The binder covers a largely helical surface of the osmotically inducible protein OsmC from an unclassified Candidatus Omnitrophota bacterium. Two stretches of the target supply most of this surface, mixing aromatic and aliphatic side chains with asparagines and arginines. All structures and outcomes described here are computed, and none rests on a measured affinity.

Target sequence: MALEVEIRYLEGEKFEIKSLKSGAKAYIDIRREEGYIPSTPNSSELFLASIGGCVMYYAKLYLVNAGIKFDKLKVRVSGEWTKQPVLMIKDIKVKISTDAELRDRKQAFLRFVHNCPVHNTIINTKEIKIEMEE

Starting binder, a 70-residue minibinder: NEEVLEEFRQMTSEERAALIERYKSQLLGLQEFMEETEKNGKKLNAEIEQAIKEQIEQYQFYIAELEKLQ

Backbone model:
Amino acid sequence: MALEVEIRYLEGEKFEIKSLKSGAKAYIDIRREEGYIPSTPNSSELFLASIGGCVMYYAKLYLVNAGIKFDKLKVRVSGEWTKQPVLMIKDIKVKISTDAELRDRKQAFLRFVHNCPVHNTIINTKEIKIEMEE
Amino acid sequence: NEEVLEEFRQMTSEERAALIERYKSQLLGLQEFMEETEKNGKKLNAEIEQAIKEQIEQYQFYIAELEKLQ
């Protein structure tokens, strides 16, 4: 069951994202000029967003399945740029905020959410292959 | 999944112990989720339920294989 997206250069520092299965579109904007306010996230922010979206899905699935009502569910994802060992994002943290009454189910909730596929992908991936296409 | 089992064999004892601990936590999370579903009388989507059951079985198998190597 394959997942496929296409990133296409548009102009300047703006790129188009397209889901090849659904045709859904989004955008990346890597412009960094002082005073410029981008209308879409940059690529690193979208990486963090993919983690947050997956965590959100699992958090929602748990709450709904456990019959726990909530009006607010928010996920904040952060990380820190580092040059050691290489240029990368370190110390990725995911913070879940909700008005759901978890009580003694908080740890079970967190353990379940740690099973989200994006989290698993990050901690289990050894290599990403980059090749030219004819 | 012979390639994964070979990777387990190539690990140090400390690396396998850390992996066992991580897999046990993930396994517990899935088991607790299934227990919660049953308690509430909710029906999971059949594909989601099957996927979770398969993940539980896979974690149980890998934990057992890692423990044999310790």

The starting binder engages mainly through helix 2. Its Q26 hydrogen-bonds to the target's H114 backbone, N115 and N120, while its F33 sits among target L61, Y62, N65 and F112. Binder E32 and E36 form salt bridges with target R111 and R105, respectively, and binder N40 hydrogen-bonds to the backbone of target N65 and A66. Each step is compared with the baseline, the best design up to that point, and every change is made in the binder.

Step 1, G29Y in helix 2, is predicted to be severely damaging. G29 lies just within reach of target R111, F112 and N115, and with tyrosine in its place the binder can no longer be positioned reliably. Glycine probably lets the helix approach the target more closely than a large ring would allow.

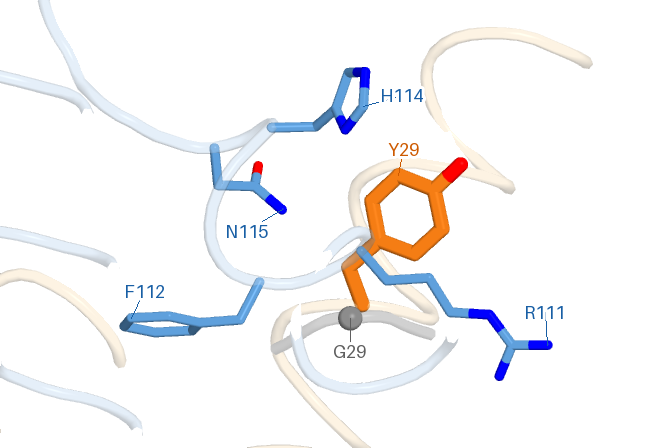
G29Y near target R111, F112, H114 and N115, with the old side chain in gray, the new one in orange and target residues in blue. Each close-up shows one of several predicted models, with close polar atoms joined by dashes; some don't hold up in repeat predictions, and the text doesn't count them.

Step 2 makes L30F, also in helix 2, and the change is predicted to be tolerated, with no clear gain or loss. Phenylalanine rests against target F112 and N115 just as leucine does. Elsewhere, binder K42 reaches target N65 and binder Y59 gains a hydrogen bond to N115. The site appears to accommodate a larger hydrophobic group without rewarding it, and L30 stays.

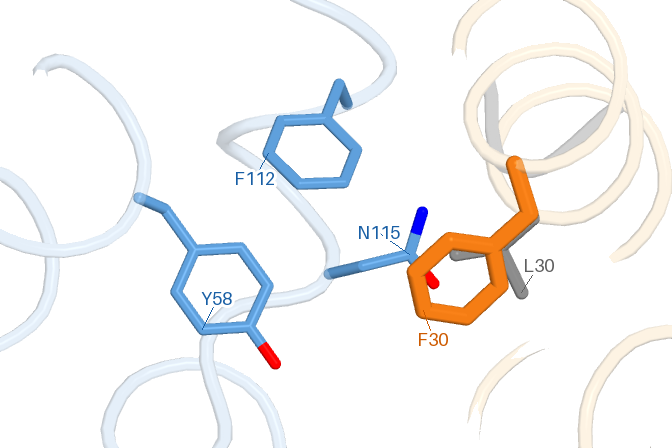
L30F with target Y58, F112 and N115.

Step 3 combines Q26E, G29A, E36D and K43E, a set predicted to be highly damaging. No dependable complex emerges. Glutamate lacks the amide hydrogens that Q26 can donate, alanine adds bulk at position 29, and the shorter aspartate may struggle to reach target R105. Any of these could contribute, whereas K43 is a loop residue with no regular partner on the target.

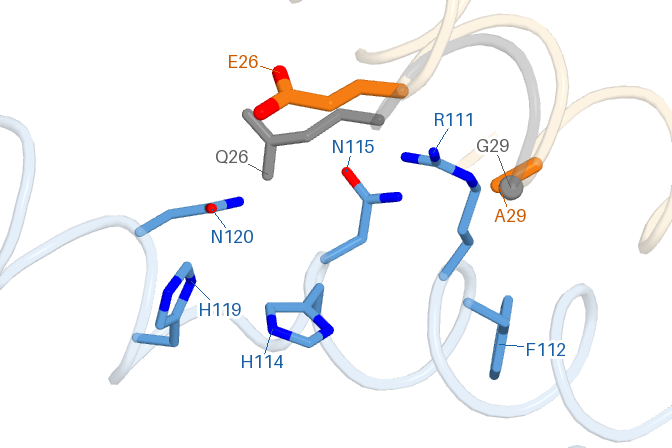
Q26E and G29A with target R111, F112, H114, N115, H119 and N120.

In step 4, Q26T, L28Y, E32V and N40H are together predicted to be very damaging, and the binder's placement again becomes uncertain. The changes disturb the Q26 hydrogen bonds, the contact of L28 with target R111, the E32 salt bridge to that arginine, and the bonds from N40 to the target backbone. Threonine and valine also favor helices less than the residues they replace. No single cause can be separated out.

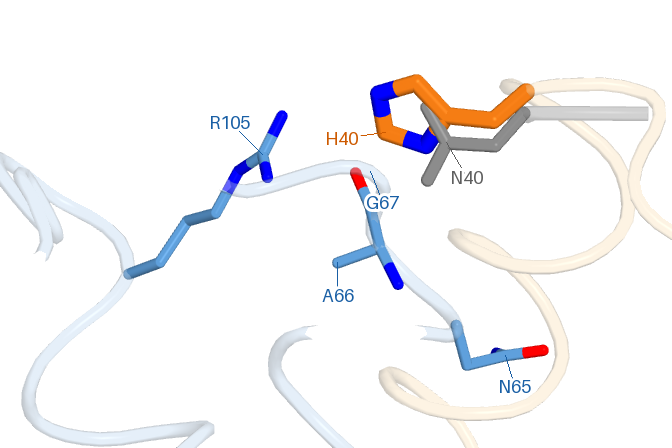
N40H with target N65, A66, G67 and R105.

Step 5 introduces I48F in helix 3, which is predicted to be advantageous. Isoleucine only grazes target Y57, whereas phenylalanine lies against target Y58 and L61, and binder K42 also comes into contact with N65. The longer, flat side chain seems to reach a hydrophobic patch that isoleucine leaves uncovered, extending the surface engaged by F33. This design becomes the baseline.

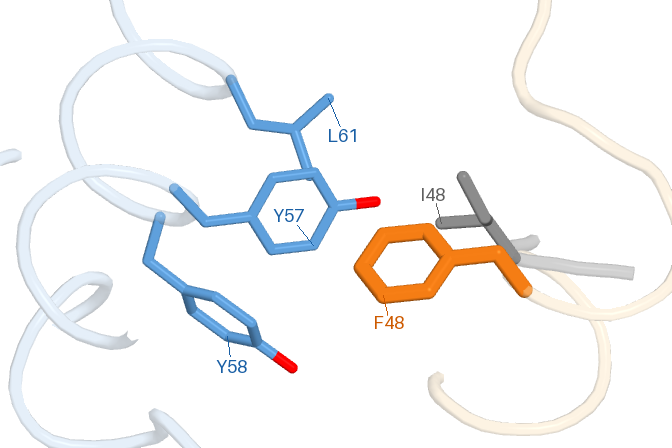
I48F with target Y57, Y58 and L61.

Step 6 brings E6R in helix 1, K43E and N45E in a loop, and I56M in helix 3. The combination is predicted to be advantageous and is carried forward. None of these positions holds a lasting contact with the target before or after, although binder Y59 gains a hydrogen bond to target N115. Altered charge or internal packing may be involved, but the contacts at the changed sites do not explain the gain.

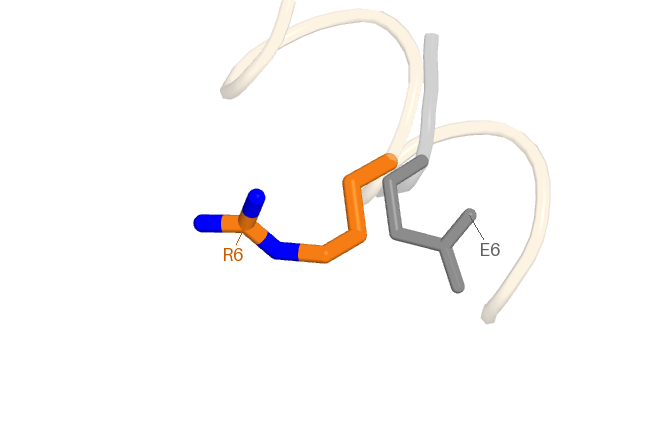
E6R, with no target residue close enough to be drawn.

For step 7, the changes Q26L, G29N, E32Q and E36S are predicted to be severely damaging, leaving no trustworthy arrangement of the two proteins. Leucine cannot make the side-chain hydrogen bonds of Q26, and asparagine may crowd position 29. Both salt bridges, to target R111 and R105, also lose their acidic partner, so polar losses and crowding cannot be told apart.

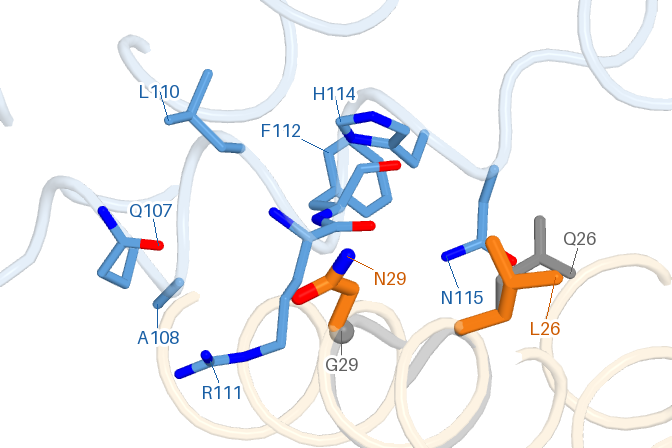
Q26L and G29N, laid onto the earlier design's pose, with target residues including A108, R111, F112, H114 and N115.

Step 8 tests S25P, L28M and F33M, and the result is predicted to be damaging. All three positions keep their partners: P25 skims target R111, M28 leans on it, and M33 meets L61, Y62, N65 and F112. Binder Y59 loses its bond to N115. Proline may strain helix 2, and flexible methionine may fill the site at 33 less well than a ring, though the contacts establish neither.

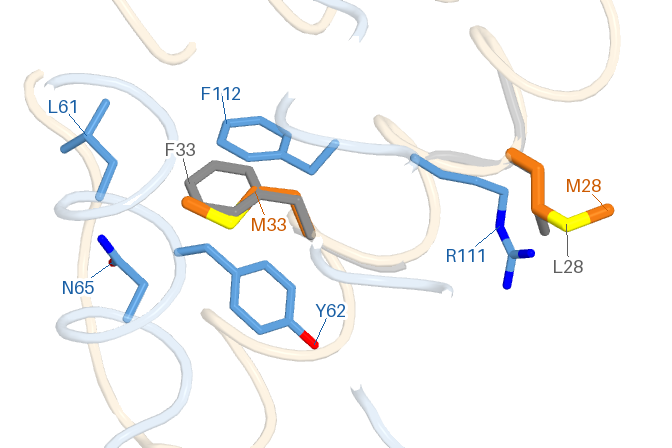
F33M and L28M with target L61, Y62, N65, R111 and F112.

Step 9 consists of E7K, Y23D and L28A, which are predicted to be strongly damaging. Binder positions 7 and 23 lose their slight contacts with target K126 and N124, respectively. Alanine at 28 retains only a faint contact with R111, and the Y59 hydrogen bond disappears. Less coverage of the arginine's aliphatic stem and a new positive charge near K126 are both plausible costs.

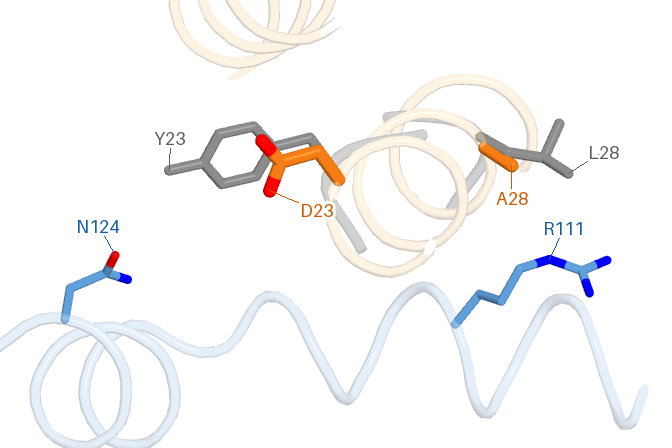
L28A and Y23D with target R111 and N124.

In step 10, Y59F in helix 3 is predicted to be tolerated and essentially neutral. Removing the hydroxyl abolishes the hydrogen bond to target N115 and leaves the ring in marginal contact. That bond therefore appears to contribute little, which argues against it as the main explanation for steps 6, 8 and 9. The baseline keeps Y59.

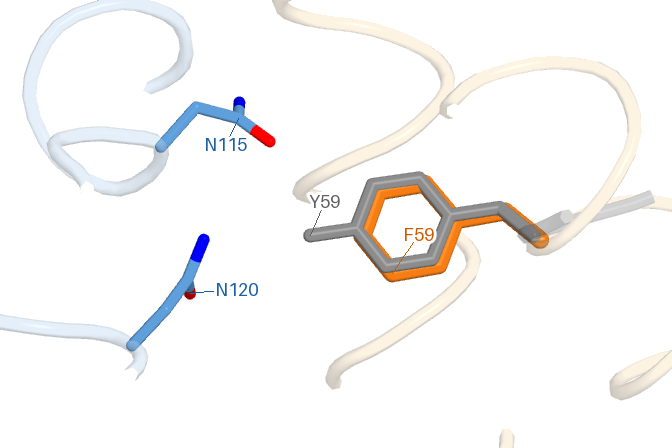
Y59F with target N115 and N120.

Step 11 applies R22F, G29S, E32L and N40S. This group is predicted to be highly damaging, and the model does not settle on a bound position. R22 had rested against target I123, leucine cannot replace the E32 salt bridge, and serine may be too short to reproduce the bonds from N40 to the target backbone. Position 29 also gains a side chain, so several explanations remain open.

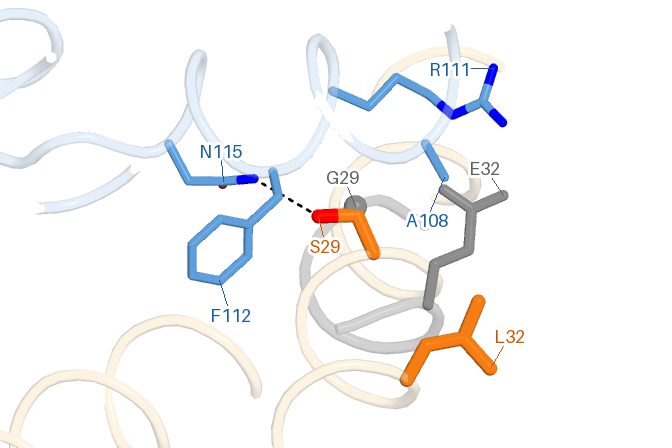
G29S and E32L with target A108, R111, F112 and N115.

The changes in step 12 are R22L, Q26F and Q55G, and they are predicted to be damaging. L22 loses contact with target I123, and G55 gives up the hydrogen bond that Q55 makes to N115 in the baseline. F26 lies against H114, H119 and I123 and keeps the main-chain bond to N115, but the bonds to the H114 backbone and N120 are gone. The ring fits, yet its contacts apparently do not offset the combined losses.

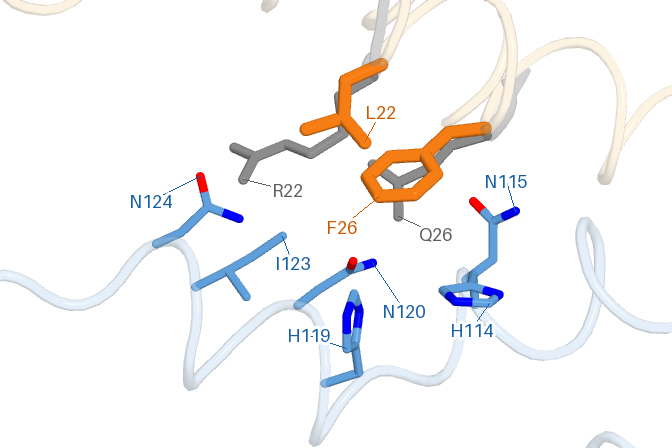
Q26F and R22L with target H114, N115, H119, N120, I123 and N124.

With S25G, F33V, K42R and F48A, step 13 is predicted to be very damaging. V33 still meets target Y62 and F112 but no longer L61 or N65, and A48 loses Y58 and L61 altogether. Positions 25 and 42 keep their contacts. Binder E36 shifts from target Y62 toward R105, and the Y59 bond is lost. Shrinking both rings probably uncovers the hydrophobic patch around L61, consistent with step 5.

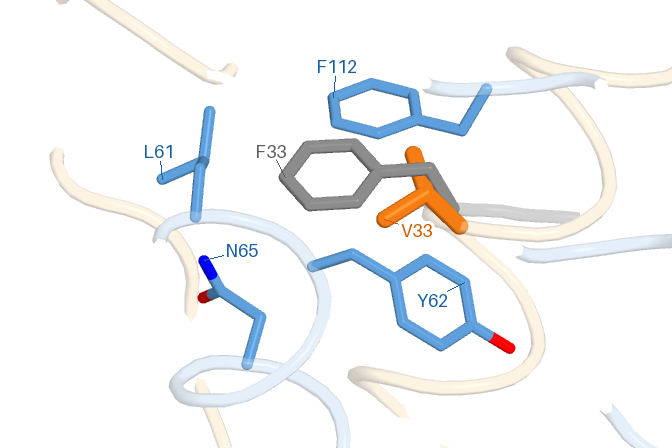
F33V with target L61, Y62, N65 and F112.

Step 14 makes R22G, Q26H and E32S, a combination predicted to be damaging. G22 no longer reaches target I123. H26 stays against H114 and N115 and keeps the main-chain bond, but lacks glutamine's other hydrogen bonds. S32 trades the R111 salt bridge and the A108 contact for a hydrogen bond to target Y62, which binder E36 ceases to touch. Binder T37 gains a bond to N65, but the new interactions seem insufficient to replace the old.

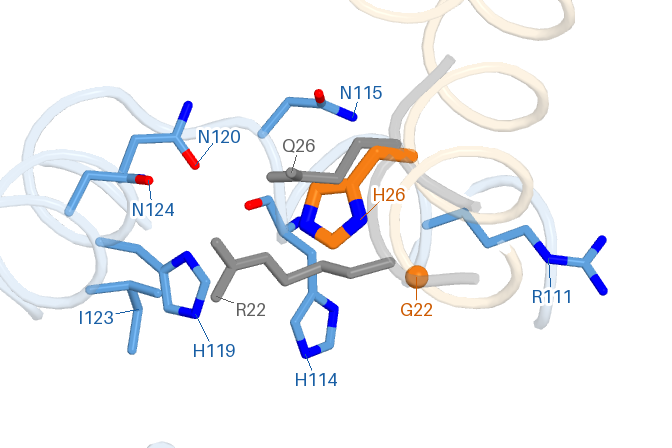
Q26H and R22G with target residues including H114, N115, N120, I123 and N124.

In step 15, G29T, F33I, E36R and N40F are predicted to be severely damaging, and no reliable binding geometry results. Threonine brings a branched side chain to position 29, and isoleucine removes the ring at 33. Arginine at 36 would face the like charge of target R105, while phenylalanine cannot make the side-chain hydrogen bonds of N40. Each is a possible liability, and none is isolated.

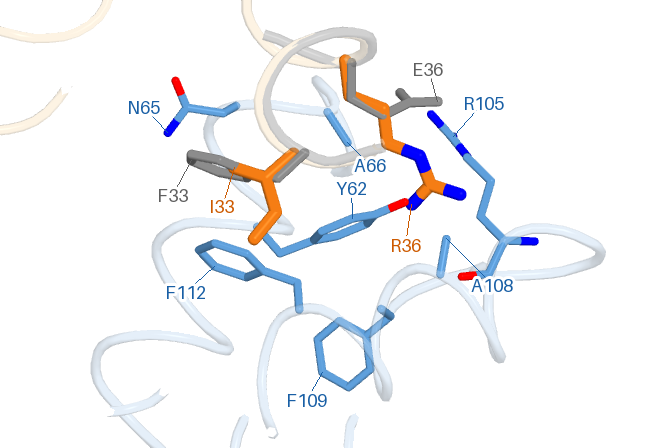
F33I and E36R, laid onto the earlier design's pose, with target residues including Y62, N65, A66, R105 and F112.

Step 16 combines L30I with A51M and Y62D, both in the binder's helix 3. The set is predicted to be advantageous and forms the new baseline. I30 keeps target N115 but lets go of F112, M51 brushes target Y58, and binder position 62 has no persistent target contact in either form. Methionine may add a little coverage beside F48, but these small shifts do not clearly account for the improvement.

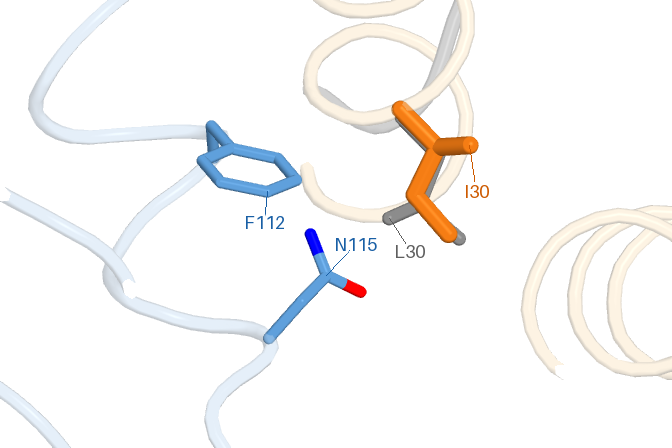
L30I with target F112 and N115.

Step 17, comprising I30T, F33Y, K42H and I52A, is predicted to be strongly damaging. T30 withdraws to a light contact with target N115, and A52 loses a marginal one with Y58. Y33 keeps the neighbors of F33, while H42 stays against N65 and adds a hydrogen bond to its backbone. These differences look small for so large a decline. Burial of the tyrosine hydroxyl, or looser packing within the binder around positions 30 and 52, could contribute.

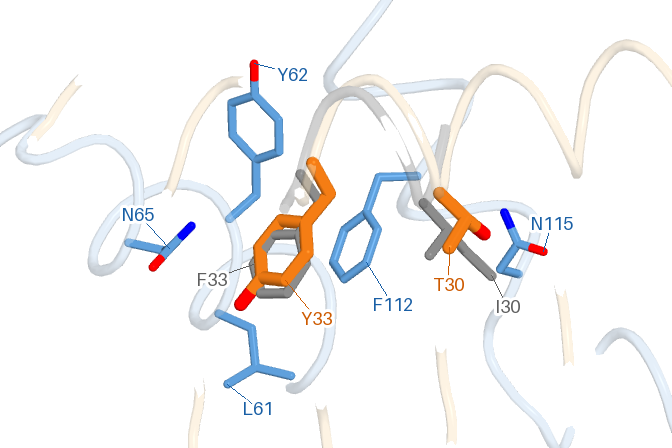
F33Y and I30T with target L61, Y62, N65, F112 and N115.

Step 18 makes R22I, Q26M, L28E and G29A, which together are predicted to be highly damaging. I22 loses target I123 and a hydrogen bond to N124, and M26 remains beside H114 and N115 without glutamine's side-chain bonds. E28 forms a salt bridge with R111, and A29 presses against R111 and F112. Binder F48 gains target Y57, while E32 loses A108 and N40 its close fit against A66. Alanine can thus be accommodated at 29, though it may nudge the helix out of place.

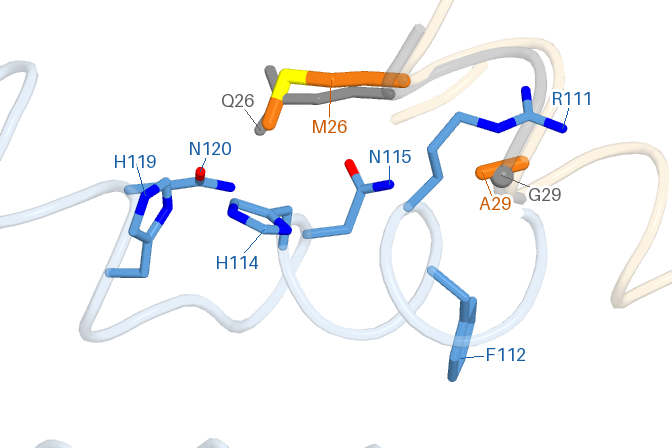
Q26M and G29A with target R111, F112, H114, N115, H119 and N120.

The best design overall is the one from step 16, carrying E6R, L30I, K43E, N45E, I48F, A51M, I56M and Y62D. It is predicted to be far better than the start, and its interface is modelled with confidence.

Final binder: NEEVLREFRQMTSEERAALIERYKSQLLGIQEFMEETEKNGKELEAEFEQMIKEQMEQYQFDIAELEKLQ

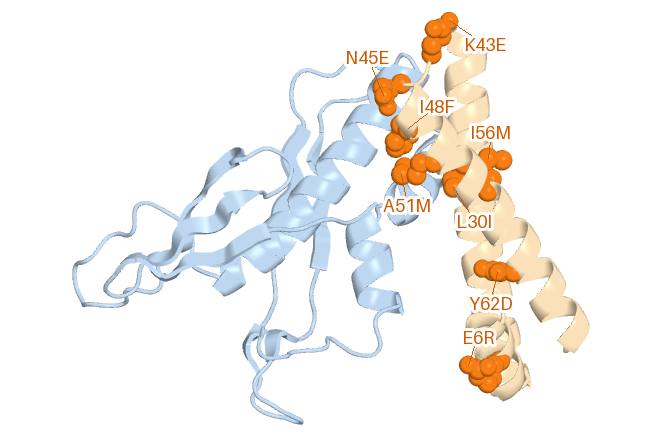
The final complex, with the target in pale blue, the binder in pale orange and side chains that differ from the start as orange spheres.

The predictions favor a binder that lays helix 2 close to the target and covers the hydrophobic patch around target Y58, L61, Y62 and F112 with phenylalanines at 33 and 48. They also favor glycine at 29, facing target R111, F112 and N115. Single changes directly support the ring at 48 and the avoidance of a bulky residue at 29. Every other replacement of G29 also fares poorly, though always alongside further changes.

The remaining preferences come largely from grouped changes and are less certain. They point to glutamine at 26 for target H114, N115 and N120, asparagine at 40 for the backbone of N65 and A66, and glutamates at 32 and 36 opposite R111 and R105. Arginine at 22 suits target I123 and N124, and leucine at 28 suits the stem of R111. Position 30 accepts leucine, isoleucine or phenylalanine, and the hydroxyl of binder Y59 appears dispensable. The predictions disfavor crowding position 29, shrinking the two rings, removing the acidic charges and exchanging the anchoring amides for side chains that only add surface contact.